The target is a DUF2190 family protein from Pseudomonas.

Target sequence: MKQTTGEVRAINRQSARVGVYVTEEDGHTVLELGPANDVDIGDVIEWDSGTAVGTQTYRNLTKGWADEVYVAKHGVAAANLEVQLLVGS

Starting minibinder: MTVAELFNRLSEKNKEKIKRETGDPNINAESVSDMYEDYKKKFGKSSPLAETIVRIAEDIKKDPDKFDDENIADLLIILIKDYRKKIKNQ

Here is the predicted structure of the unmutated complex.
């Protein structure tokens, strides 16, 4: 069971998508959050599901919630991130 | 580089993704390029989304190797969908 930690670096509130920077990948995990999943830039996110996509349990350690969220992609380089946050807009 | 040239560079998998996600099996390089140029002319300053789409598309045209193929395909899908929505609402 692998624990992964990342930091929220980008938020698109219209699509409810966020980019979580993962240092060891030098890339972002893109999540789609629900209305109860409060998030701000700099929040620390943690998960155990590795590179699995789809519905997975993620934890916001800064805000103190844990919930099932939709994982769209992992390993998204900064150059590609903005497009991935526009999906669903 | 032109949008037609960008489309032609895409893998067959990504070309098929565009057709599937837009619901249009007739999408090709010329049609996407024509849609982009019309989109830019008519809608390029109509909303923050449209301004962002055009800015990213122009950045990709200038340095396409900086962006991966799937990302380029996803932008084209977003563009086509927004173009069609805006045309329908004219």
């Amino acid at each position: 069971m692998k624990q992964t930690t990342g930091e929220v670096r980008a938020i698109n509130r219209q699509s409810a998508r966020v980019g979580v920077y993962v240092t060891e990948e030098d890339g972002h995990t893109v999540l789609e959050l629900g209305p109860a999943n409060d998030v701000d830039i700099g929040d620390v996110i943690e998960w155990d599901s590795g590179t699995a996509v789809g519905t997975q349990t993620y934890r916001n350690l800064t805000k103190g919630w844990a919930d099932e969220v939709y994982v769209a992609k992992h390993g998204v380089a900064a150059a590609n991130l903005e497009v991935q946050l526009l999906v669903g807009s | 580089m032109t949008v037609a040239e960008l489309f032609n560079r895409l893998s067959e998998k990504n070309k098929e993704k565009i057709k599937r996600e837009t619901g249009d099996p007739n999408i090709n390089a010329e049609s996407v390029s024509d849609m982009y140029e019309d989109y830019k002319k008519k809608f390029g300053k109509s909303s923050p989304l449209a301004e962002t789409i055009v800015r990213i598309a122009e950045d990709i045209k200038k340095d396409p190797d900086k962006f991966d193929d799937e990302n380029i395909a996803d932008l084209l899908i977003i563009l086509i969908k927004d173009y069609r929505k805006k045309i329908k609402n004219q």

All structures and binding outcomes here are computed predictions, and none has been measured in an experiment.

## Variant 1

With L49Q, F67Y and D74N, interaction with the target is predicted to be strongly disfavoured. In the starting binder, L49 grazes target L86, F67 rests on target A79, and D74 hydrogen-bonds to target Q84. The variant cannot be placed reliably, so its contacts offer no explanation. The starting design remains the running best.

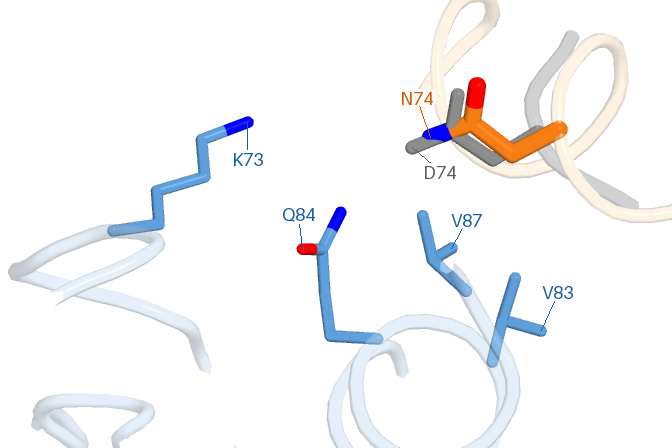
Binder edit D74N, with the old side chain gray, the new one orange, and target K73, V83, Q84 and V87 blue. In every panel, a dashed line is a polar contact in that particular model; the description keeps to bonds found in a majority of the models.

## Variant 2

For F67W with D68S, the predicted verdict is an impaired binder. In the binder's loop, tryptophan covers target N80 as well as A79. Serine keeps the backbone hydrogen bond to N80 but loses the one from the aspartate side chain. That loss or the bulkier ring may be responsible, and a new bond from binder N71 to the N80 backbone does not compensate.

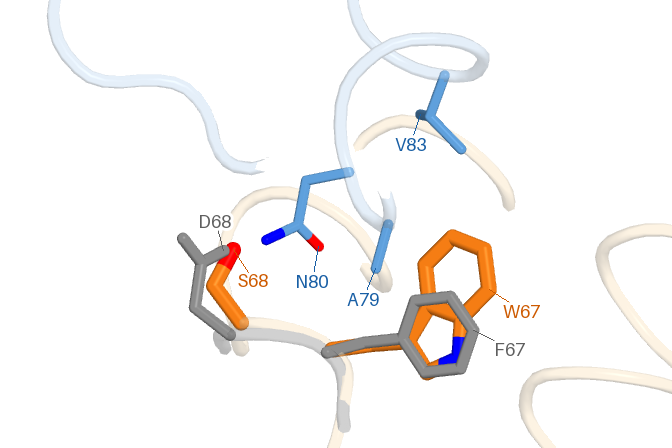
Binder edits F67W and D68S beside target A79, N80 and V83.

## Variant 3

Judged against the running best, L49E, R55H and E70D greatly diminish predicted binding, leaving no dependable model of the complex. Binder R55 and E70 normally form salt bridges with target E82 and K73, respectively. A mostly neutral histidine and a shorter aspartate could compromise these, while L49E puts charge near the target's nonpolar L86.

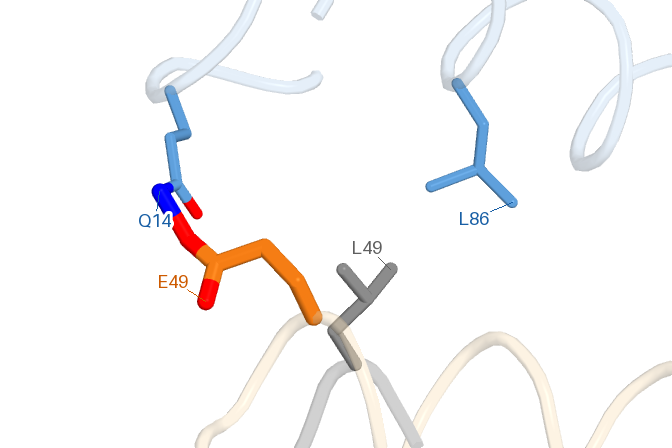
Binder edit L49E with target Q14 and L86.

## Variant 4

Were the binder to take on K66I alone, we would expect essentially no change in binding. The loop lysine lies against target A79, whereas isoleucine only brushes A79 and N80. The positive charge seems dispensable here, but the edit is not kept.

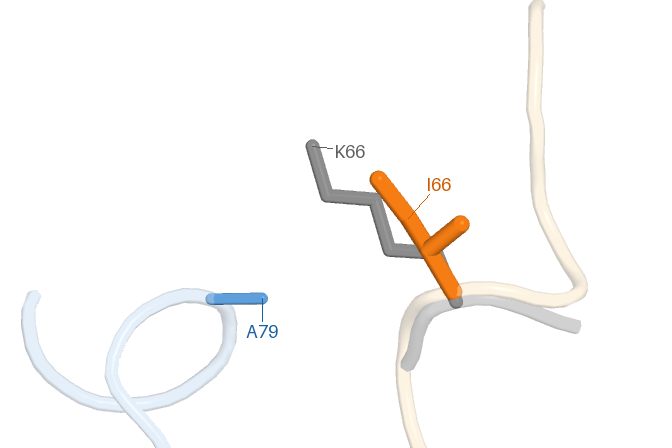
Binder edit K66I next to target A79.

## Variant 5

In silico, the affinity of the T52I, K66I and N71T variant improves over the running best. Binder I52 skims target E82 and L86 as threonine did, and I66 sits on target A79. In helix 5, T71 gives up asparagine's hydrogen bond to target Q84 but still bonds to target N80 and nestles against N80 and V83.

Threonine's methyl group may suit this partly nonpolar spot, though the gain cannot be assigned to one edit. All three are carried forward.

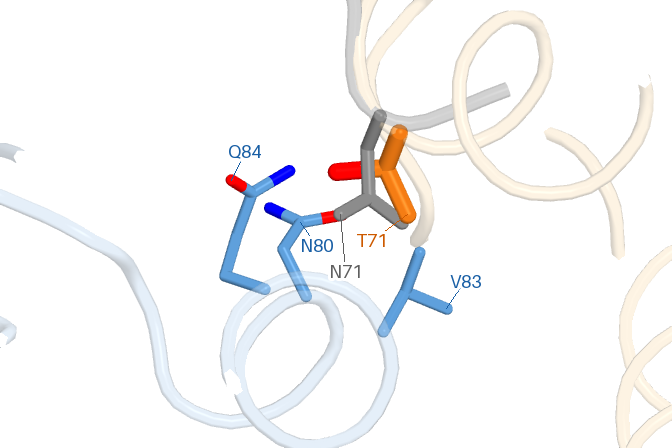
Binder edit N71T among target N80, V83 and Q84.

## Variant 6

Under D68Y and T71H, the modelled interaction is heavily disfavoured, and no trustworthy arrangement emerges. In the running best, binder D68 and T71 both hydrogen-bond to target N80, with T71 also against target V83. Rings in place of these short side chains plausibly crowd the target helix.

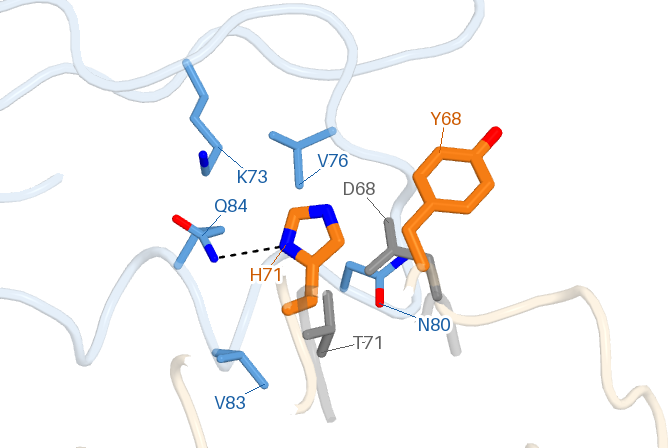
Binder edits T71H and D68Y with target K73, V76, N80, V83 and Q84.

## Variant 7

The computed verdict on T22V, I66K and T71N is a weaker binder. Binder position 22 makes no lasting target contact either way, and K66 meets target A79 as isoleucine did. N71 regains its hydrogen bond to target Q84, yet the design falls back. This fits a preference for threonine without isolating it, and shows that an extra hydrogen bond is no guarantee of improvement.

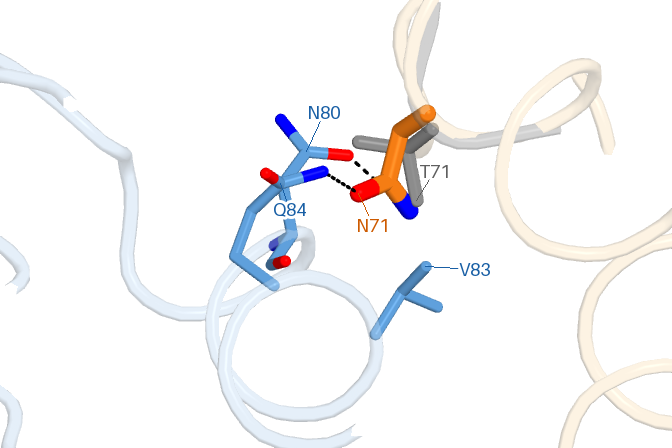
Binder edit T71N facing target N80, V83 and Q84.

## Variant 8

Relative to the running best, E70Y with I78L leaves predicted binding about the same. Tyrosine trades the salt bridge to target K73 for packing across target K73, N80 and Q84, perhaps an even exchange, and binder D68 now also leans on N80. L78 meets target L86 just as isoleucine did. Neither edit is kept.

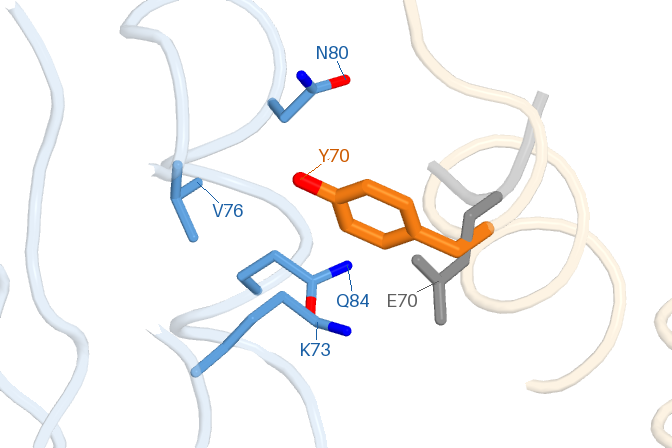
Binder edit E70Y with target K73, V76, N80 and Q84.

## Variant 9

If the binder took on T71I and L75F, the expected result would be a large loss of binding. I71 touches target N80, V83 and Q84 but has no hydroxyl to bond with N80. F75 hardly reaches V83, where leucine sat snugly. The likely reading is that this face of helix 5 accommodates extra bulk poorly.

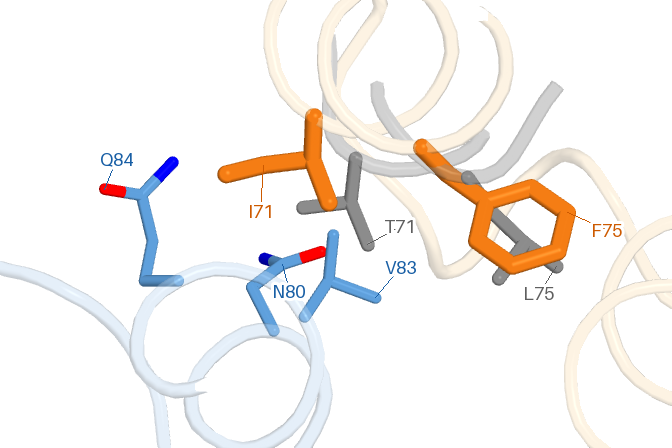
Binder edits T71I and L75F opposite target N80, V83 and Q84.

## Variant 10

With D74V and K88R, computed affinity rises above the running best. Binder D74 hydrogen-bonds to target Q84 and touches target V87, whereas valine settles against target V83. Binder E70 picks up a bond to Q84, and I52 closes onto target L86.

Binder position 88 has no persistent target contact before or after, so D74V is the likelier cause, though it is not tested alone. Valine could avoid the cost of burying a charge beside the target's valines. Both edits are carried forward.

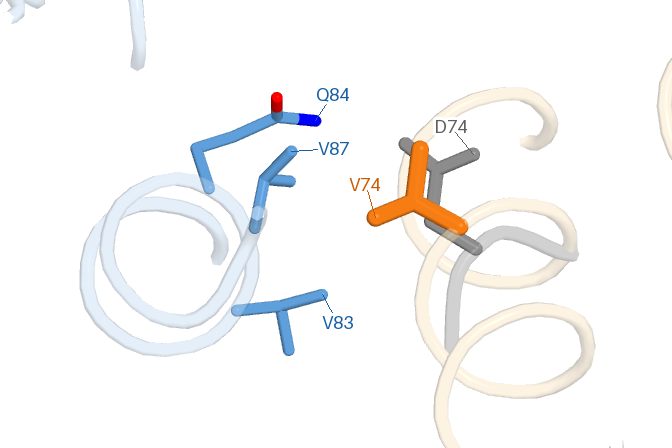
Binder edit D74V beside target V83, Q84 and V87.

## Variant 11

With L49A, F67H and V74D, the interaction is predicted to be much less favourable. A49 loses leucine's contact with target S89, and D74 leaves target V83 for Q84 and V87. Binder I56 comes off target E82 and V83, and E70 loses its bond to Q84. H67 adds hydrogen bonds to target N80 and the A79 backbone, but these apparently cannot repay the lost packing.

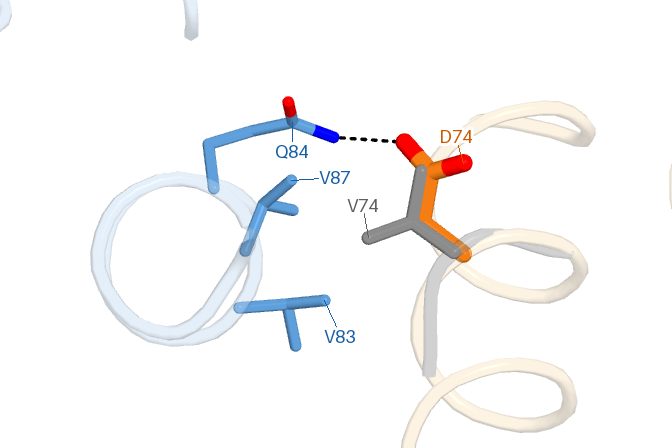
Binder edit V74D with target V83, Q84 and V87.

## Variant 12

For I52L with L75M, the prediction is a severely impaired binder. L52 still lies against target L86, and M75 engages target V83 more fully than leucine does in the running best. The contacts do not explain so large a drop.

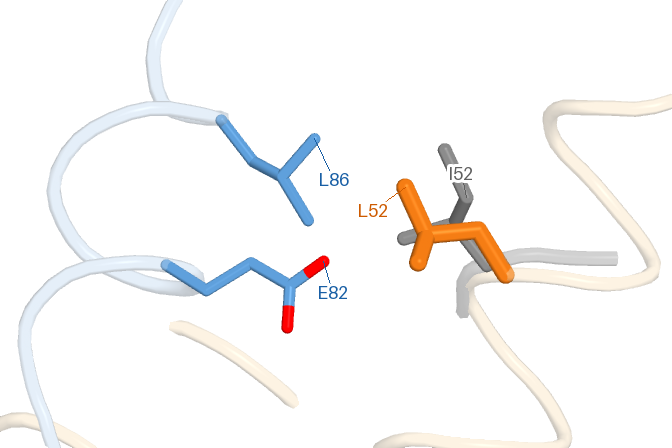
Binder edit I52L near target E82 and L86.

## Variant 13

Compared with the running best, F67I and E70D reduce modelled binding. I67 keeps the contact with target A79, but D70 loses glutamate's salt bridge to target K73 and hydrogen bond to target Q84. Binder I52 also slips off target L86. Aspartate preserves the charge but is a methylene shorter, so reach probably matters at position 70.

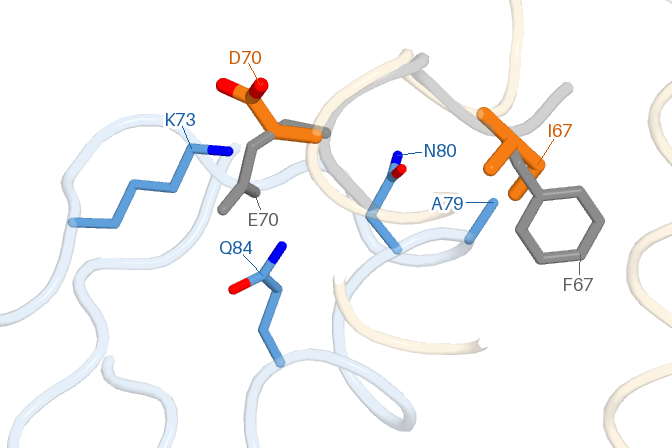
Binder edits E70D and F67I with target K73, A79, N80 and Q84.

## Variant 14

Were the binder to adopt D68G and V74F, predicted binding would fall sharply. No reliable complex results, so any reason is conjecture. Glycine could loosen the loop whose backbone bonds to target N80, and phenylalanine may be too large for valine's place against target V83.

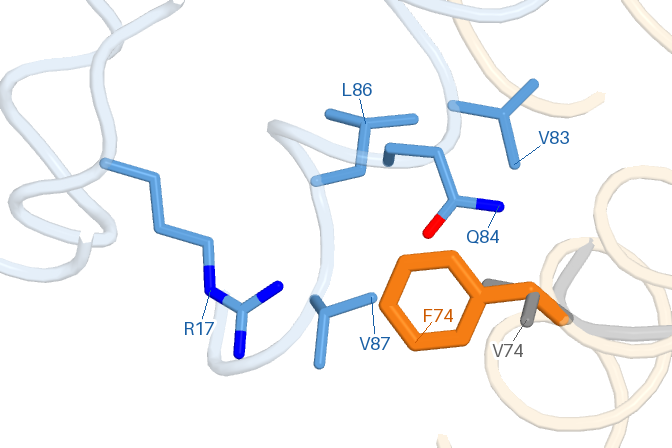
Binder edit V74F, laid onto the earlier design's pose, with target R17, V83, Q84, L86 and V87.

## Variant 15

In silico, F67L alone improves affinity over the running best. Phenylalanine presses on target A79, whereas leucine makes light contact across target A79, N80 and V83. Binder T71 loses its hydrogen bond to N80.

The gain belongs to this edit, although the contacts do not make the reason obvious. A smaller, still nonpolar side chain may let the loop sit more comfortably against the target helix. F67L is carried forward.

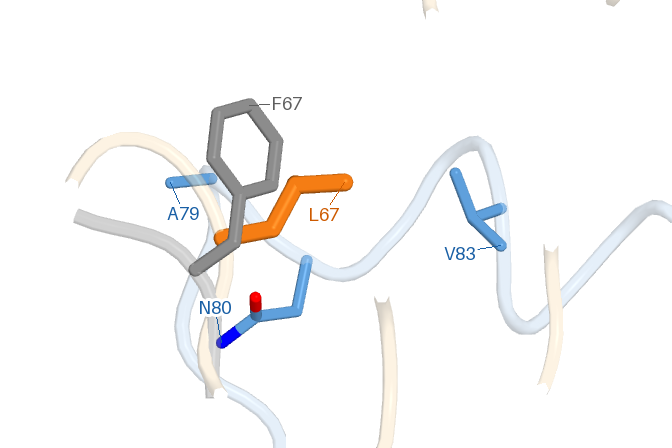
Binder edit F67L beside target A79, N80 and V83.

## Variant 16

Under K45P, I52L and D65E, the computed interaction is strongly disfavoured. Binder loop positions 45 and 65 have no stable target contact in either form. L52 touches target E82 as well as L86, while binder I56 loses E82. Proline could disturb its loop, but I52L again accompanies a large loss, suggesting that isoleucine's branching fits helix 4 better here.

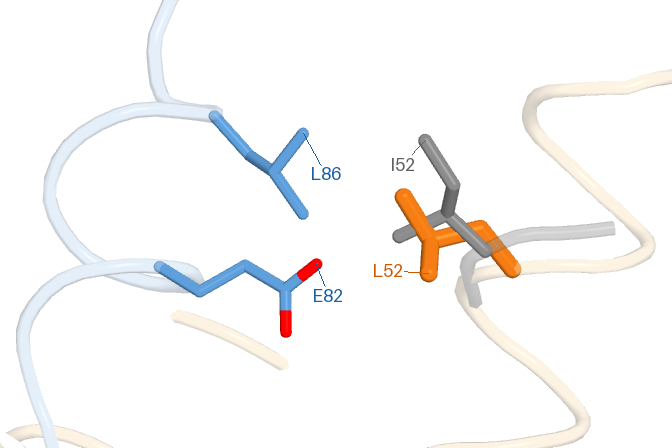
Binder edit I52L with target E82 and L86.

## Variant 17

The modelled verdict on I66L, D68S and I78F is a much poorer binder. L66 stays marginal at target A79, and F78 covers target L86 and V87 as isoleucine did. S68 again lacks aspartate's side-chain bond to target N80, and binder L49 leaves target S89. Binder L67 and T71 gain contact with N80, evidently too little to offset those losses or the larger ring.

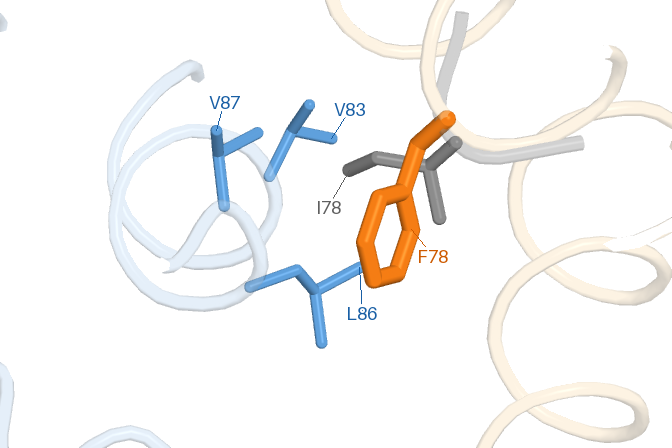
Binder edit I78F against target V83, L86 and V87.

## Variant 18

Judged against the running best, L75A makes no appreciable difference to predicted binding. Alanine retains only a glancing contact with target V83, and binder I56 loses target E82. Leucine's packing at 75 therefore seems to contribute little, perhaps because binder T71 and V74 also cover V83. The edit is not kept.

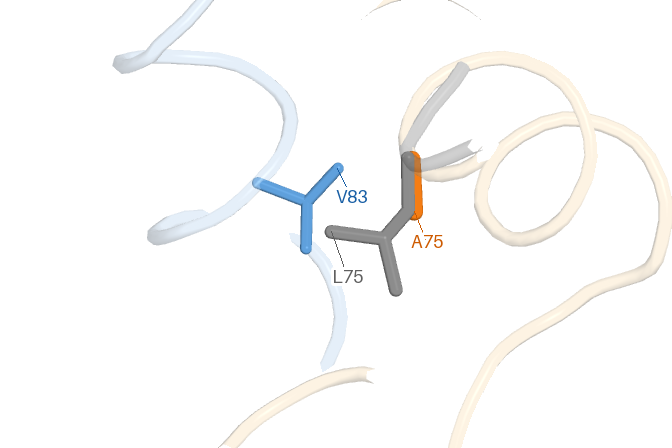
Binder edit L75A next to target V83.

## Variant 19

Should the binder take on L67Y and T71N, we would expect a large loss of binding. Y67 rests on target A79, and N71 hydrogen-bonds to target N80 in addition to Q84. Meanwhile binder L49 loses target S89, and I56 loses target E82 and V83. The larger side chains may hold helix 4 away from the target, though their effects cannot be separated.

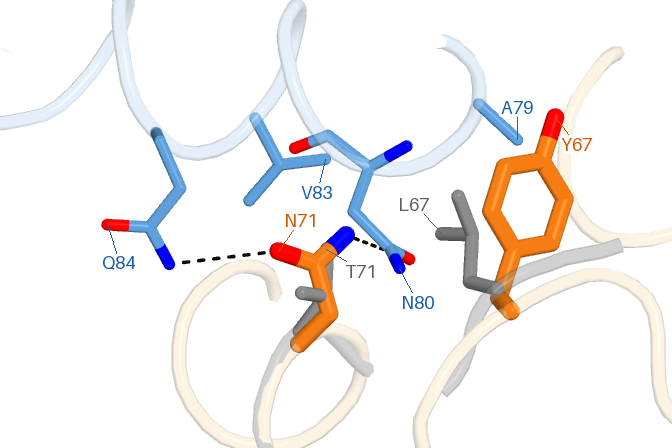
Binder edits T71N and L67Y with target A79, N80, V83 and Q84.

## What the target wants

The best design overall is variant 15, which carries T52I, K66I, F67L, N71T, D74V and K88R. It is predicted to bind far better than the start, with a confidently modelled interface.

Final sequence: MTVAELFNRLSEKNKEKIKRETGDPNINAESVSDMYEDYKKKFGKSSPLAEIIVRIAEDIKKDPDILDDETIAVLLIILIKDYRKKIRNQ

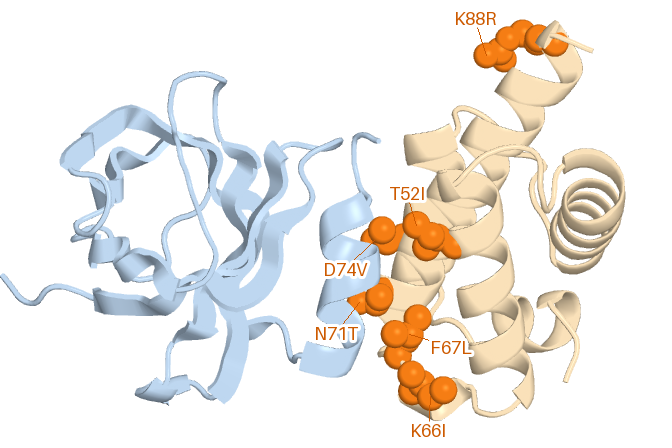
The whole final complex, with the target pale blue, the binder pale orange, and side chains that differ from the start as orange spheres.

The predictions favour aliphatic side chains of modest size along the target's C-terminal helix and tail. From binder helix 4, L49 meets target S89, I52 meets target L86, and I56 meets target E82 and V83. From helix 5, T71 and V74 cover target V83, and I78 covers target L86 and V87. Leucine at binder position 67 is the only gain isolated by a single edit, while position 75 accepts leucine or alanine.

Around that packing, the favoured design keeps polar residues that reach their partners: binder R55 to target E82, D68 to target N80, and E70 to target K73 and Q84. Tyrosine also appears tolerable at 70.

The predictions argue against rings at binder positions 67, 71, 74, 75 and 78, leucine at 52, a return to aspartate at 74 or asparagine at 71, shortening E70, and replacing L49 or D68. Most of these warnings come from combined edits and are correspondingly tentative. Across the variants, preserving the nonpolar fit appears to be worth more than adding hydrogen bonds.